# A minibinder for archaeal cell division protein SepF

SepF target sequence: MDLDLSDYEEVVENEPAEMYIRIAELNNLNDIPDLKKEIYNGNMLLVDISLIKQDKFNLDRAIKELKQVVEDTHGDIAGIGEDQIILAPMGVRINRSKIIGAKK

Starting binder sequence: SREEAVEVLREEFRRRGTAVITHRLLVEMGVLSPPPDEASRLFRAEKADEKDERIVARILIDLAGGREGVTLQLPDAVDI

In silico complex, binder last:
């Protein structure tokens, strides 16, 4: 499928985005303040948790902190695959298609 | 179609290192029908690894397609 993107490319280079989707890592609890700042700024994060997963105590604490952030901002948080989570800012929900019988 | 838009965005990631979507592009691709206030809504994603390209592309499309409040349709999302 080929579209004429010439005007699109010019707009892309010259305008700031309403929302950015950023790629981040959560390696230890010290990373959390930067992640919170992104959500408060209205951005979305795709976060790799593969390294902190090996420290289940700190992972649980990190997830608890991040759940609080999305509650405070009326955003959302969900797991994707084995090693990633998505953090969504205010106004964005994430549909869970694999949880059977779960209530929220 | 949504799947056609996903593939266009994946090619953009490969060519440019980032991907951007607007409501206008979705209208031009036949994903959306009515003309909205599309010039004012731009969404940008940073370069993702190959494994994340589809996820990020789907997020961009869903964001740009929503007017107020959006629910992302991600196939593998689970509660944590």

All structures here are computer models, and all effects on binding are predicted from them rather than measured.

## The paired strands and their surroundings

The first mutant carries the binder swaps Glu46His and Ala77Asp. Glu46 forms a salt bridge with target Arg22 and hydrogen-bonds to the target backbone at Ile21 and Ile23, while Ala77 only grazes target residues including Gly79 and Ile94. Predicted affinity is far lower, so the starting sequence remains the working design. The mutant cannot be placed reliably on SepF. Losing the salt bridge or putting a charge near nonpolar groups could each be responsible.

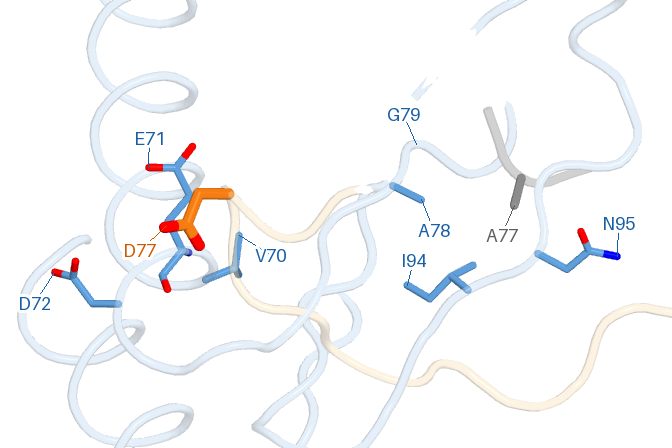
Ala77Asp overlaid on the earlier pose, with the old side chain gray, the new one orange and target residues, including Ala78, Gly79 and Ile94, blue. These views use one predicted model apiece and draw its polar contacts as dashes; the description keeps to bonds found in a majority of the models.

Next come Phe43Tyr and Leu72Pro. Binder Phe43 rests on target Glu18 and Met19. Binder Leu72 contacts target Met44, Val92 and Ile94, and its backbone pairs with Arg93 and Asn95. The mutant has lower predicted affinity. Tyr43 keeps only Met19, and Pro72 keeps only Val92 and the bond to Asn95. Proline has no amide hydrogen to donate, so disrupted strand pairing is a likely cause.

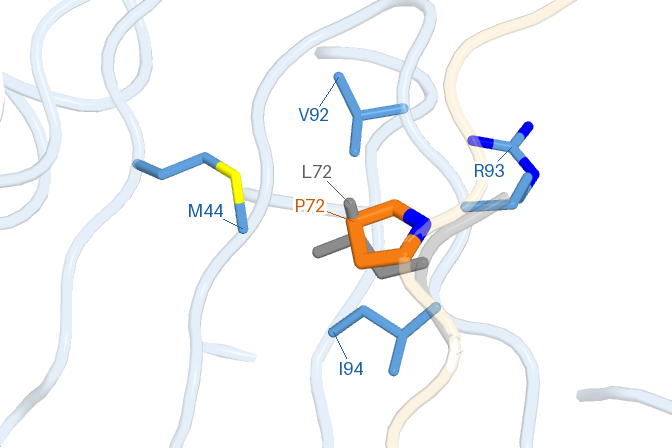
Leu72Pro beside target Met44, Val92, Arg93 and Ile94.

Ile21Tyr and Val56Tyr add aromatic rings to the binder. Its Ile21 hydrogen-bonds through the backbone to target Tyr8, and its Val56, in helix 3, lies just within reach of target Ile21, Ile23 and Leu46. Predicted affinity comes out much lower. No dependable model of the complex emerges, so crowding by the larger rings is only a guess.

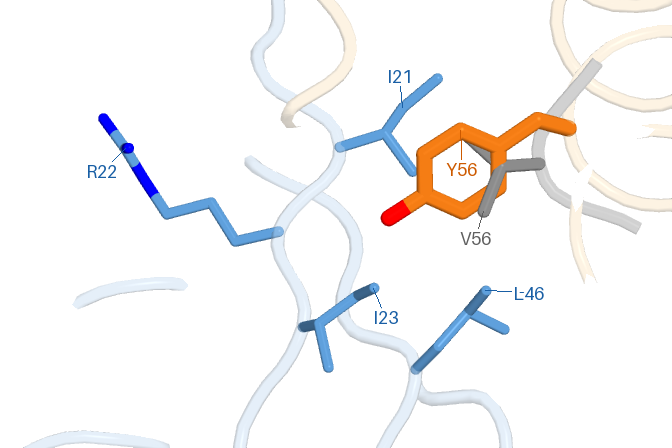
Val56Tyr with target Ile21, Arg22, Ile23 and Leu46.

## Strand 3 and the C-terminal tail

Ala39Val changes a binder loop residue with no lasting target contact, and Thr71Gln changes a strand 3 residue lying against target Asn95. Predicted affinity is about the same, and neither swap is kept. Val39 stays free of the target and Gln71 still meets Asn95, suggesting some tolerance at both sites.

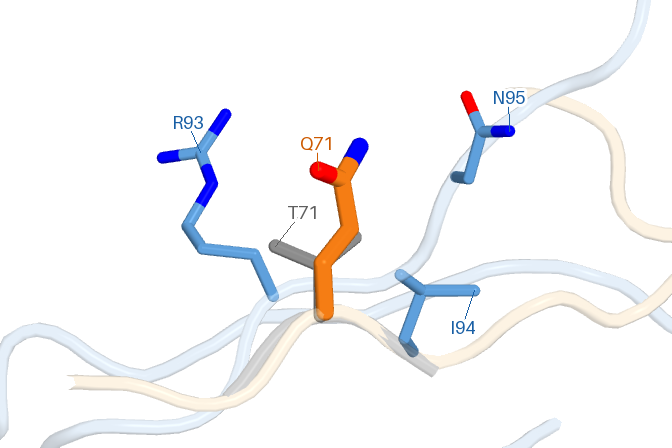
Thr71Gln alongside target Arg93, Ile94 and Asn95.

Val70Ala is tried alone. Binder Val70 touches target Val92 and makes backbone hydrogen bonds with Gly91 and Arg93. The swap leaves predicted affinity essentially unchanged and is not adopted. Ala70 gives up the Val92 contact but preserves the pairing, so the backbone probably matters more here than the side chain.

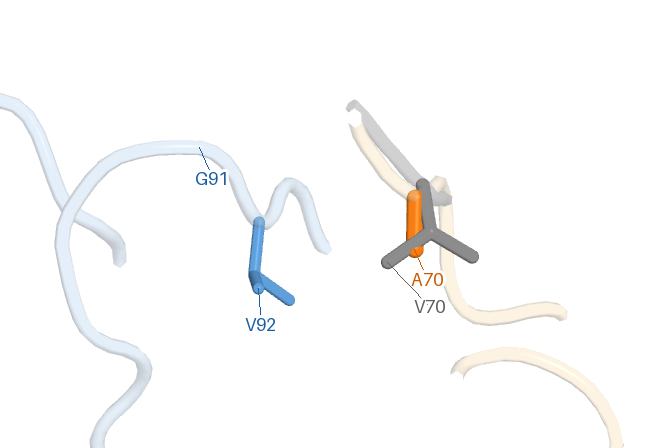
Val70Ala next to target Gly91 and Val92.

Leu25Arg is paired with Ala77Val. Binder Leu25, in helix 2, leans on target Tyr8, while Ala77 in the tail skims the target around Gly79, Ile94 and Arg96. Predicted affinity is higher, and this mutant becomes the working design. Arg25 has no steady partner, but Val77 settles against target Ile94 and Arg96. Binder Asp76 also gains backbone pairing with target Gly81, and binder Arg41 and Ile59 pack against target Glu18 and Ile86, respectively. Valine plausibly fills spare room and seats the tail, though its effect is not isolated.

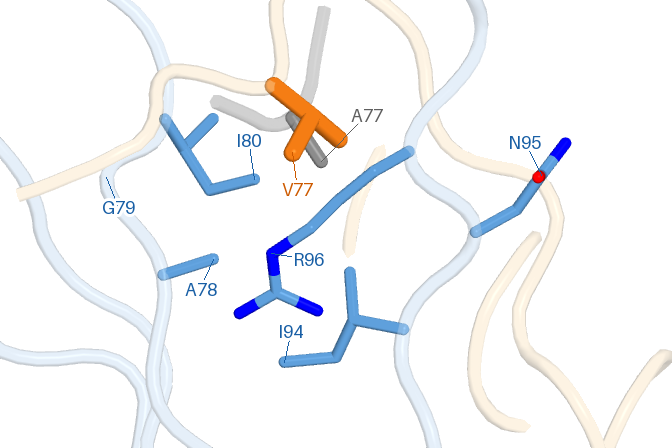
Ala77Val among target Ala78, Gly79, Ile80, Ile94, Asn95 and Arg96.

Thr71Ser and Leu72Ile alter neighbors in binder strand 3. Thr71 touches target Asn95, while Leu72 contacts target Met44, Val92 and Ile94 and pairs with the backbone of Arg93 and Asn95. There is little change in predicted affinity, and the working design stands. Ser71 hardly reaches the target, and binder Gln73 loses its hydrogen bond to Asn95. Ile72 lets go of Met44 but keeps its other contacts, including the backbone pairing, which appears to be enough.

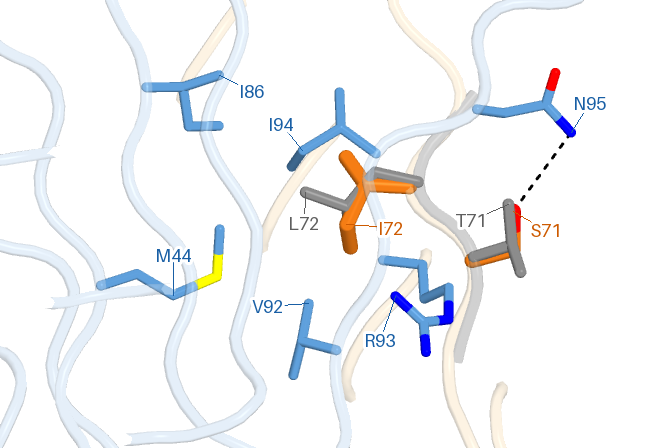
Leu72Ile and Thr71Ser with target Met44, Ile86 and Val92 through Asn95.

The next swaps are Arg16Tyr and Ile80Ser. Binder Arg16 currently forms a salt bridge with target Glu13. The binder's terminal Ile80 nestles among target Ile63, Ile77, Ala78 and Ile85, with its backbone bonded to Lys67. Lower predicted affinity results. Tyr16 lies against target Tyr8, Ser80 retains only the Lys67 bond, and binder Arg44 loses a hydrogen bond to target Glu15. Small, polar serine probably leaves the hydrophobic patch unfilled, although the lost salt bridge may also count.

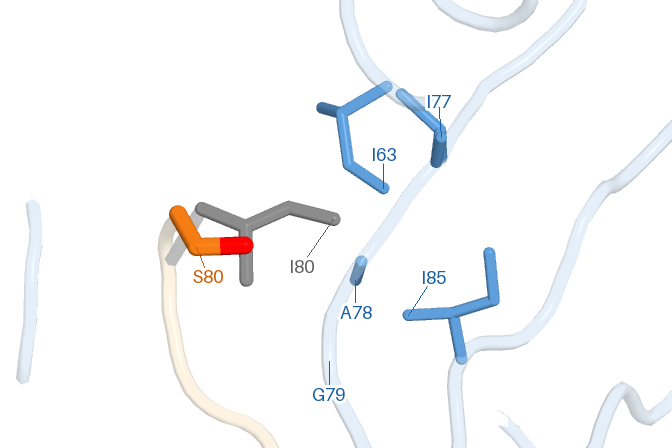
Ile80Ser near target Ile63, Ile77, Ala78, Gly79 and Ile85.

## The loop after strand 2, and helix 2

Ala48Pro changes a binder loop residue that only brushes target Ile23. Predicted affinity is higher, and the swap joins the working design. Pro48 now sits against Ile23, and binder Ala45 packs against target Ile21. The proline ring likely adds nonpolar contact while stiffening the loop in a suitable shape, outweighing the loss of binder Arg44's bond to target Glu15.

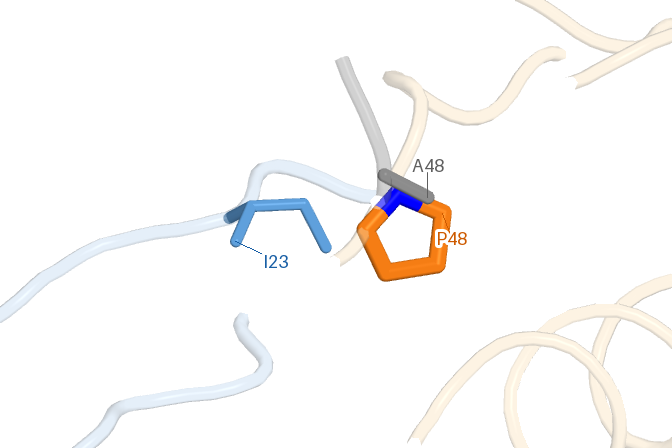
Ala48Pro beside target Ile23.

Arg25Leu restores the binder's original leucine, and Lys47Pro puts a proline next to Pro48. In the working design, Arg25 now touches target Tyr8, and Lys47 grazes target Ile23. Together the swaps give lower predicted affinity. Pro47 contacts Ile23 and Leu25 has no lasting partner, but the whole binder shifts. Its Leu42 moves from target Ala17 to Ala24, Glu25 and Asp31, and salt bridges to target Glu9 and Glu18 disappear. Consecutive prolines may constrain the loop too much for strand 2 to stay aligned.

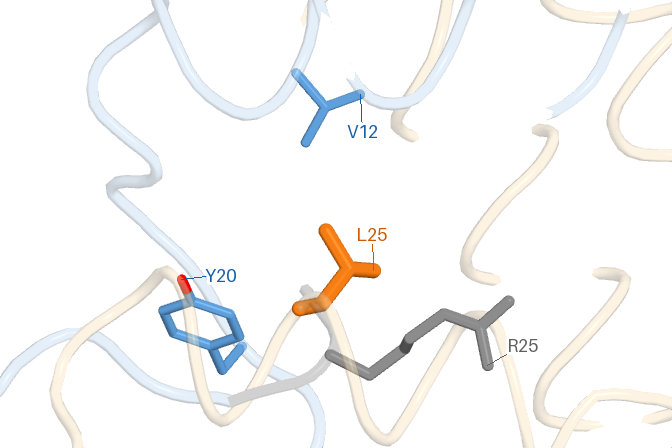
Arg25Leu near target Val12 and Tyr20, with the old binder overlaid on the new pose.

Met29Leu affects a residue of binder helix 2 that has no persistent target contact in the working design. Predicted affinity holds about level, so methionine stays. Leu29 also makes no steady contact, consistent with a conservative change outside the interface.

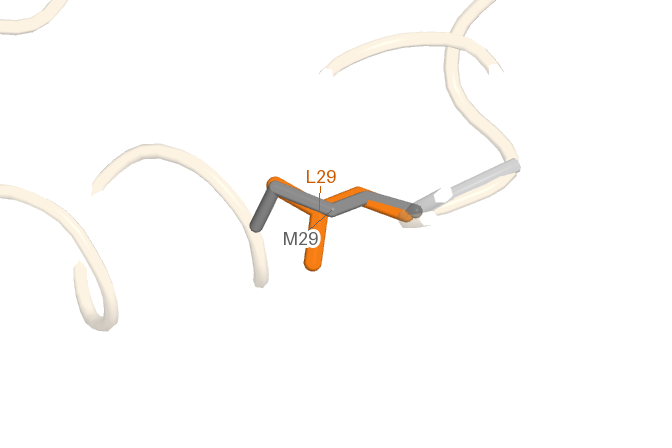
Met29Leu, with no target residue near enough to draw.

## Helix 3

Ala19Met comes with Asp52Asn. Binder Ala19 does not engage the target, while Asp52 rests on target Leu46. Predicted affinity is lower. Met19 finds no partner, and Asn52 keeps Leu46 while adding a hydrogen bond to target Gln84. Other contacts appear, including a salt bridge from binder Lys51 to target Asp48. However, binder Ala45 and Ile59 leave target Ile21, and Pro48 leaves target Ile23. That lost packing may outweigh the gains.

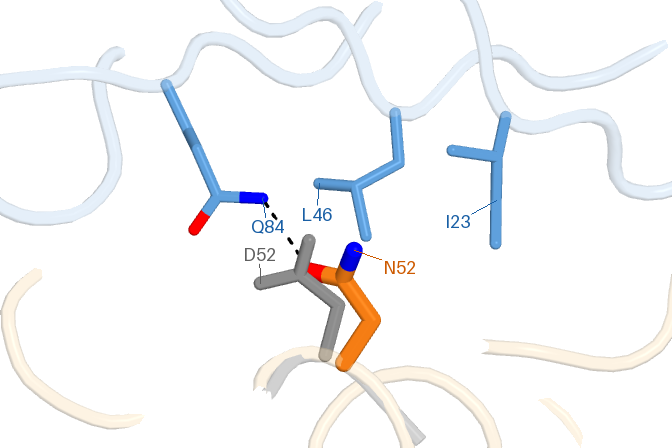
Asp52Asn with target Ile23, Leu46 and Gln84.

Lys51Phe replaces a binder lysine in glancing contact with target Gln84. This mutant is lower in predicted affinity. Phe51 makes no stable contact, binder Glu46 loses its salt bridge to target Arg22, and binder Ile59 separates from target Ile21. The cost seems indirect, and the local contacts do not explain how it arises.

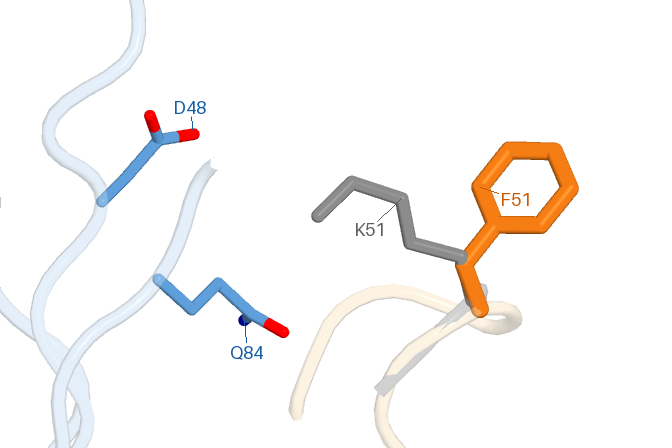
Lys51Phe near target Asp48 and Gln84.

Asp52Asn is now combined with Asp62Met. Binder Asp52 touches target Leu46, and Asp62 has no regular target partner. Predicted affinity comes out higher, and both swaps enter the working design. Asn52 again touches Leu46 and bonds to target Gln84, while Met62 stays off the interface. Binder Val56 gains contact with target Ile21, and binder Leu72 loses target Ile94. The Gln84 bond also formed alongside Ala19Met, so it cannot alone explain the result. Preserved packing around target Ile21, or less negative charge on helix 3, may contribute.

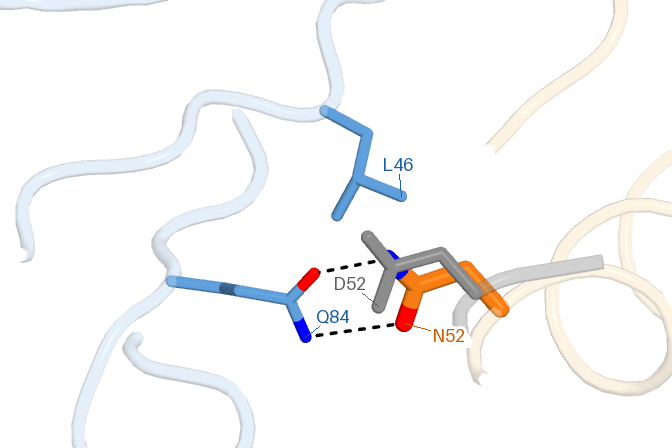
Asp52Asn beside target Leu46 and Gln84.

Glu12His and Asn52Arg follow. Binder Glu12 has no steady contact, while Asn52 meets target Leu46 and Gln84. Predicted affinity is far lower. His12 touches target Leu5 and hydrogen-bonds to Glu9. Arg52 still bonds to Gln84 but trades Leu46 for target Ile23, and binder Val56 comes away from target Ile21. Arginine may be too long to let helix 3 sit closely, though a cost from His12 cannot be excluded.

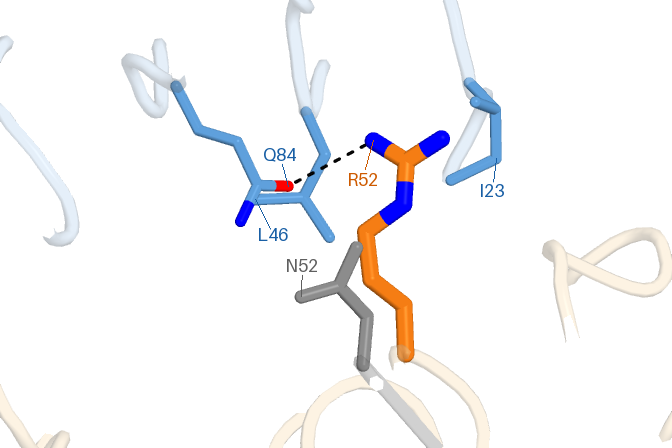
Asn52Arg among target Ile23, Leu46 and Gln84.

## The strand edges and the hydrophobic center

Leu42Ile and Leu72Tyr alter binder strands 2 and 3. Leu42 touches target Ala17 and pairs with Glu18, while Leu72 touches target Met44 and Val92 and pairs with Arg93 and Asn95. The result is much lower predicted affinity. Ile42 keeps its contacts and adds target Val12 and Glu15, but Tyr72 loses Met44 and the Asn95 bond. Binder Val70 also parts from target Gly91 and Val92, and binder Leu74 from target Ile80. The bulky ring probably pries strand 3 away, disturbing pairing that proline also broke and isoleucine preserved.

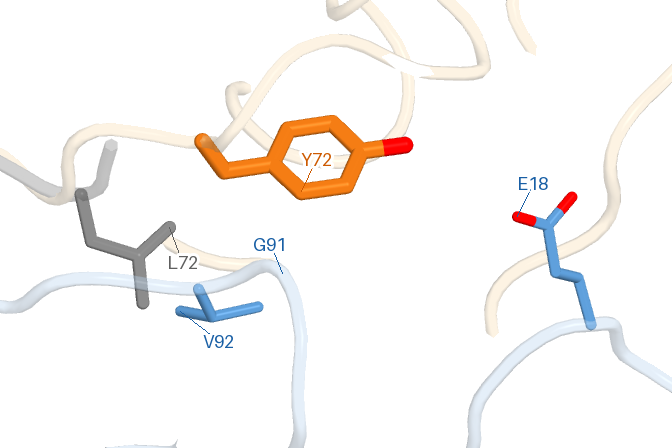
Leu72Tyr with target Glu18, Gly91 and Val92, the old binder overlaid on the new pose.

Glu46Ala is made together with Gly69Met. Binder Glu46 holds target Arg22 in a salt bridge and bonds to the backbone of Ile21 and Ile23, while Gly69 just reaches target Gly91. Predicted affinity is lower. Met69 lies against Gly91, but Ala46 retains only a faint contact with Ile21. Binder Val56 and Ile59 also lose that target residue, and binder Val70 loses target Val92. Glutamate likely anchors the end of strand 2, which would also fit the Glu46His mutant.

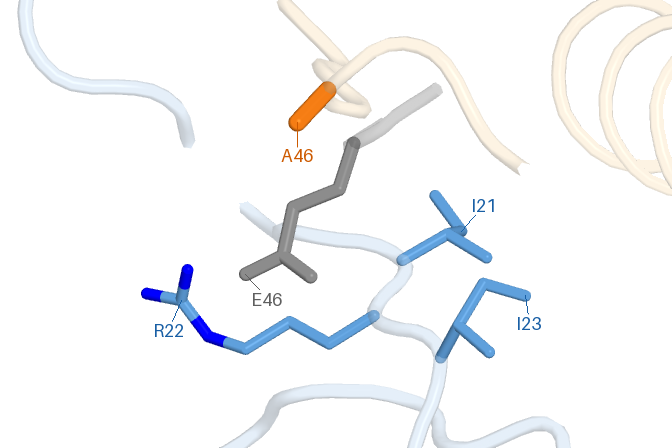
Glu46Ala alongside target Ile21, Arg22 and Ile23.

Ala45Thr and Ile59Ala change binder residues that both contact target Ile21, with Ile59 also reaching target Met44. This pair has far lower predicted affinity. Thr45 keeps Ile21 and hydrogen-bonds to its backbone, but Ala59 scarcely reaches either partner. Binder Phe43, Glu46 and Pro48 lose packing against target Glu18, Arg22 and Ile23, respectively. A gap in the hydrophobic center is a plausible cause, and new contacts to target Leu46 and Asp48 apparently do not compensate.

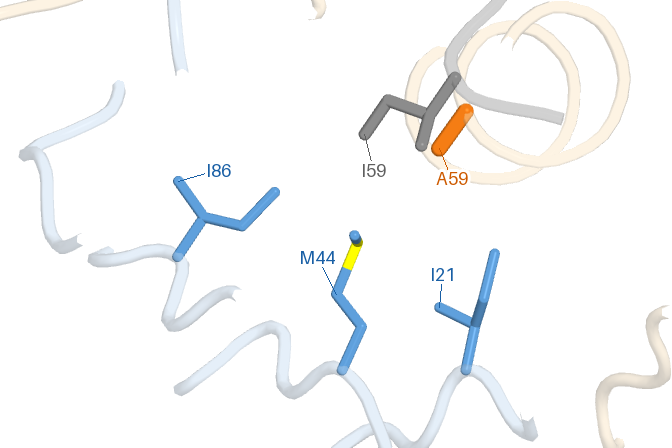
Ile59Ala facing target Ile21, Met44 and Ile86.

## The whole interface

The best design carries Leu25Arg, Ala48Pro, Asp52Asn, Asp62Met and Ala77Val, and its predicted affinity is far higher than that of the starting binder.

Final binder sequence: SREEAVEVLREEFRRRGTAVITHRRLVEMGVLSPPPDEASRLFRAEKPDEKNERIVARILIMLAGGREGVTLQLPDVVDI

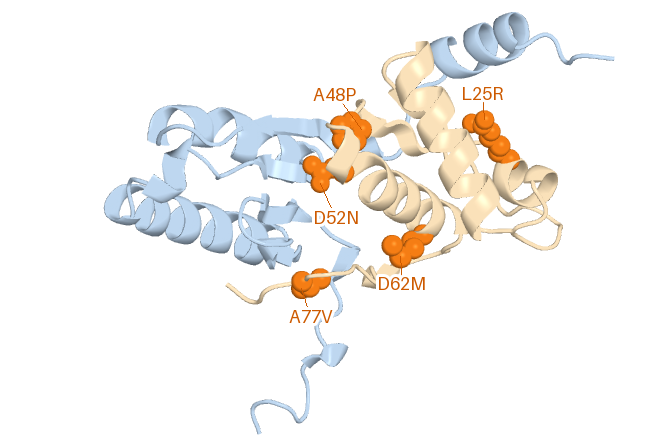
The final complex, with the target pale blue, the binder pale orange and side chains that differ from the start as orange spheres.

The predictions favor a binder that pairs its backbone with SepF's exposed strand edges: binder residues 42 to 46 with target Glu18 to Ile21, residues 70 to 72 with target Gly91 to Asn95, and the tail with target Gly79 and Gly81. Between these, aliphatic binder residues Val56, Ile59, Leu60 and Leu63 cover the hydrophobic surface around target Ile21 and Met44.

Within the binder, they favor glutamate at 46 opposite target Arg22, proline at 48 against target Ile23, a compact polar residue at 52, and leucine or isoleucine at 72. The tail appears to suit nonpolar side chains, with valine at 77 and isoleucine at 80. Of these preferences, only Pro48 rests on a single swap, and the others are inferred from paired swaps. Binder positions 29, 39, 70 and 71 tolerate the modest changes tried.

The predictions argue against proline or tyrosine at binder position 72, proline at 47 next to Pro48, phenylalanine at 51, bulky residues at 52 or 56, aspartate at 77, and small side chains at 59 or 80. In these models, extra peripheral contacts do not make up for disturbed strand pairing or looser packing around target Ile21.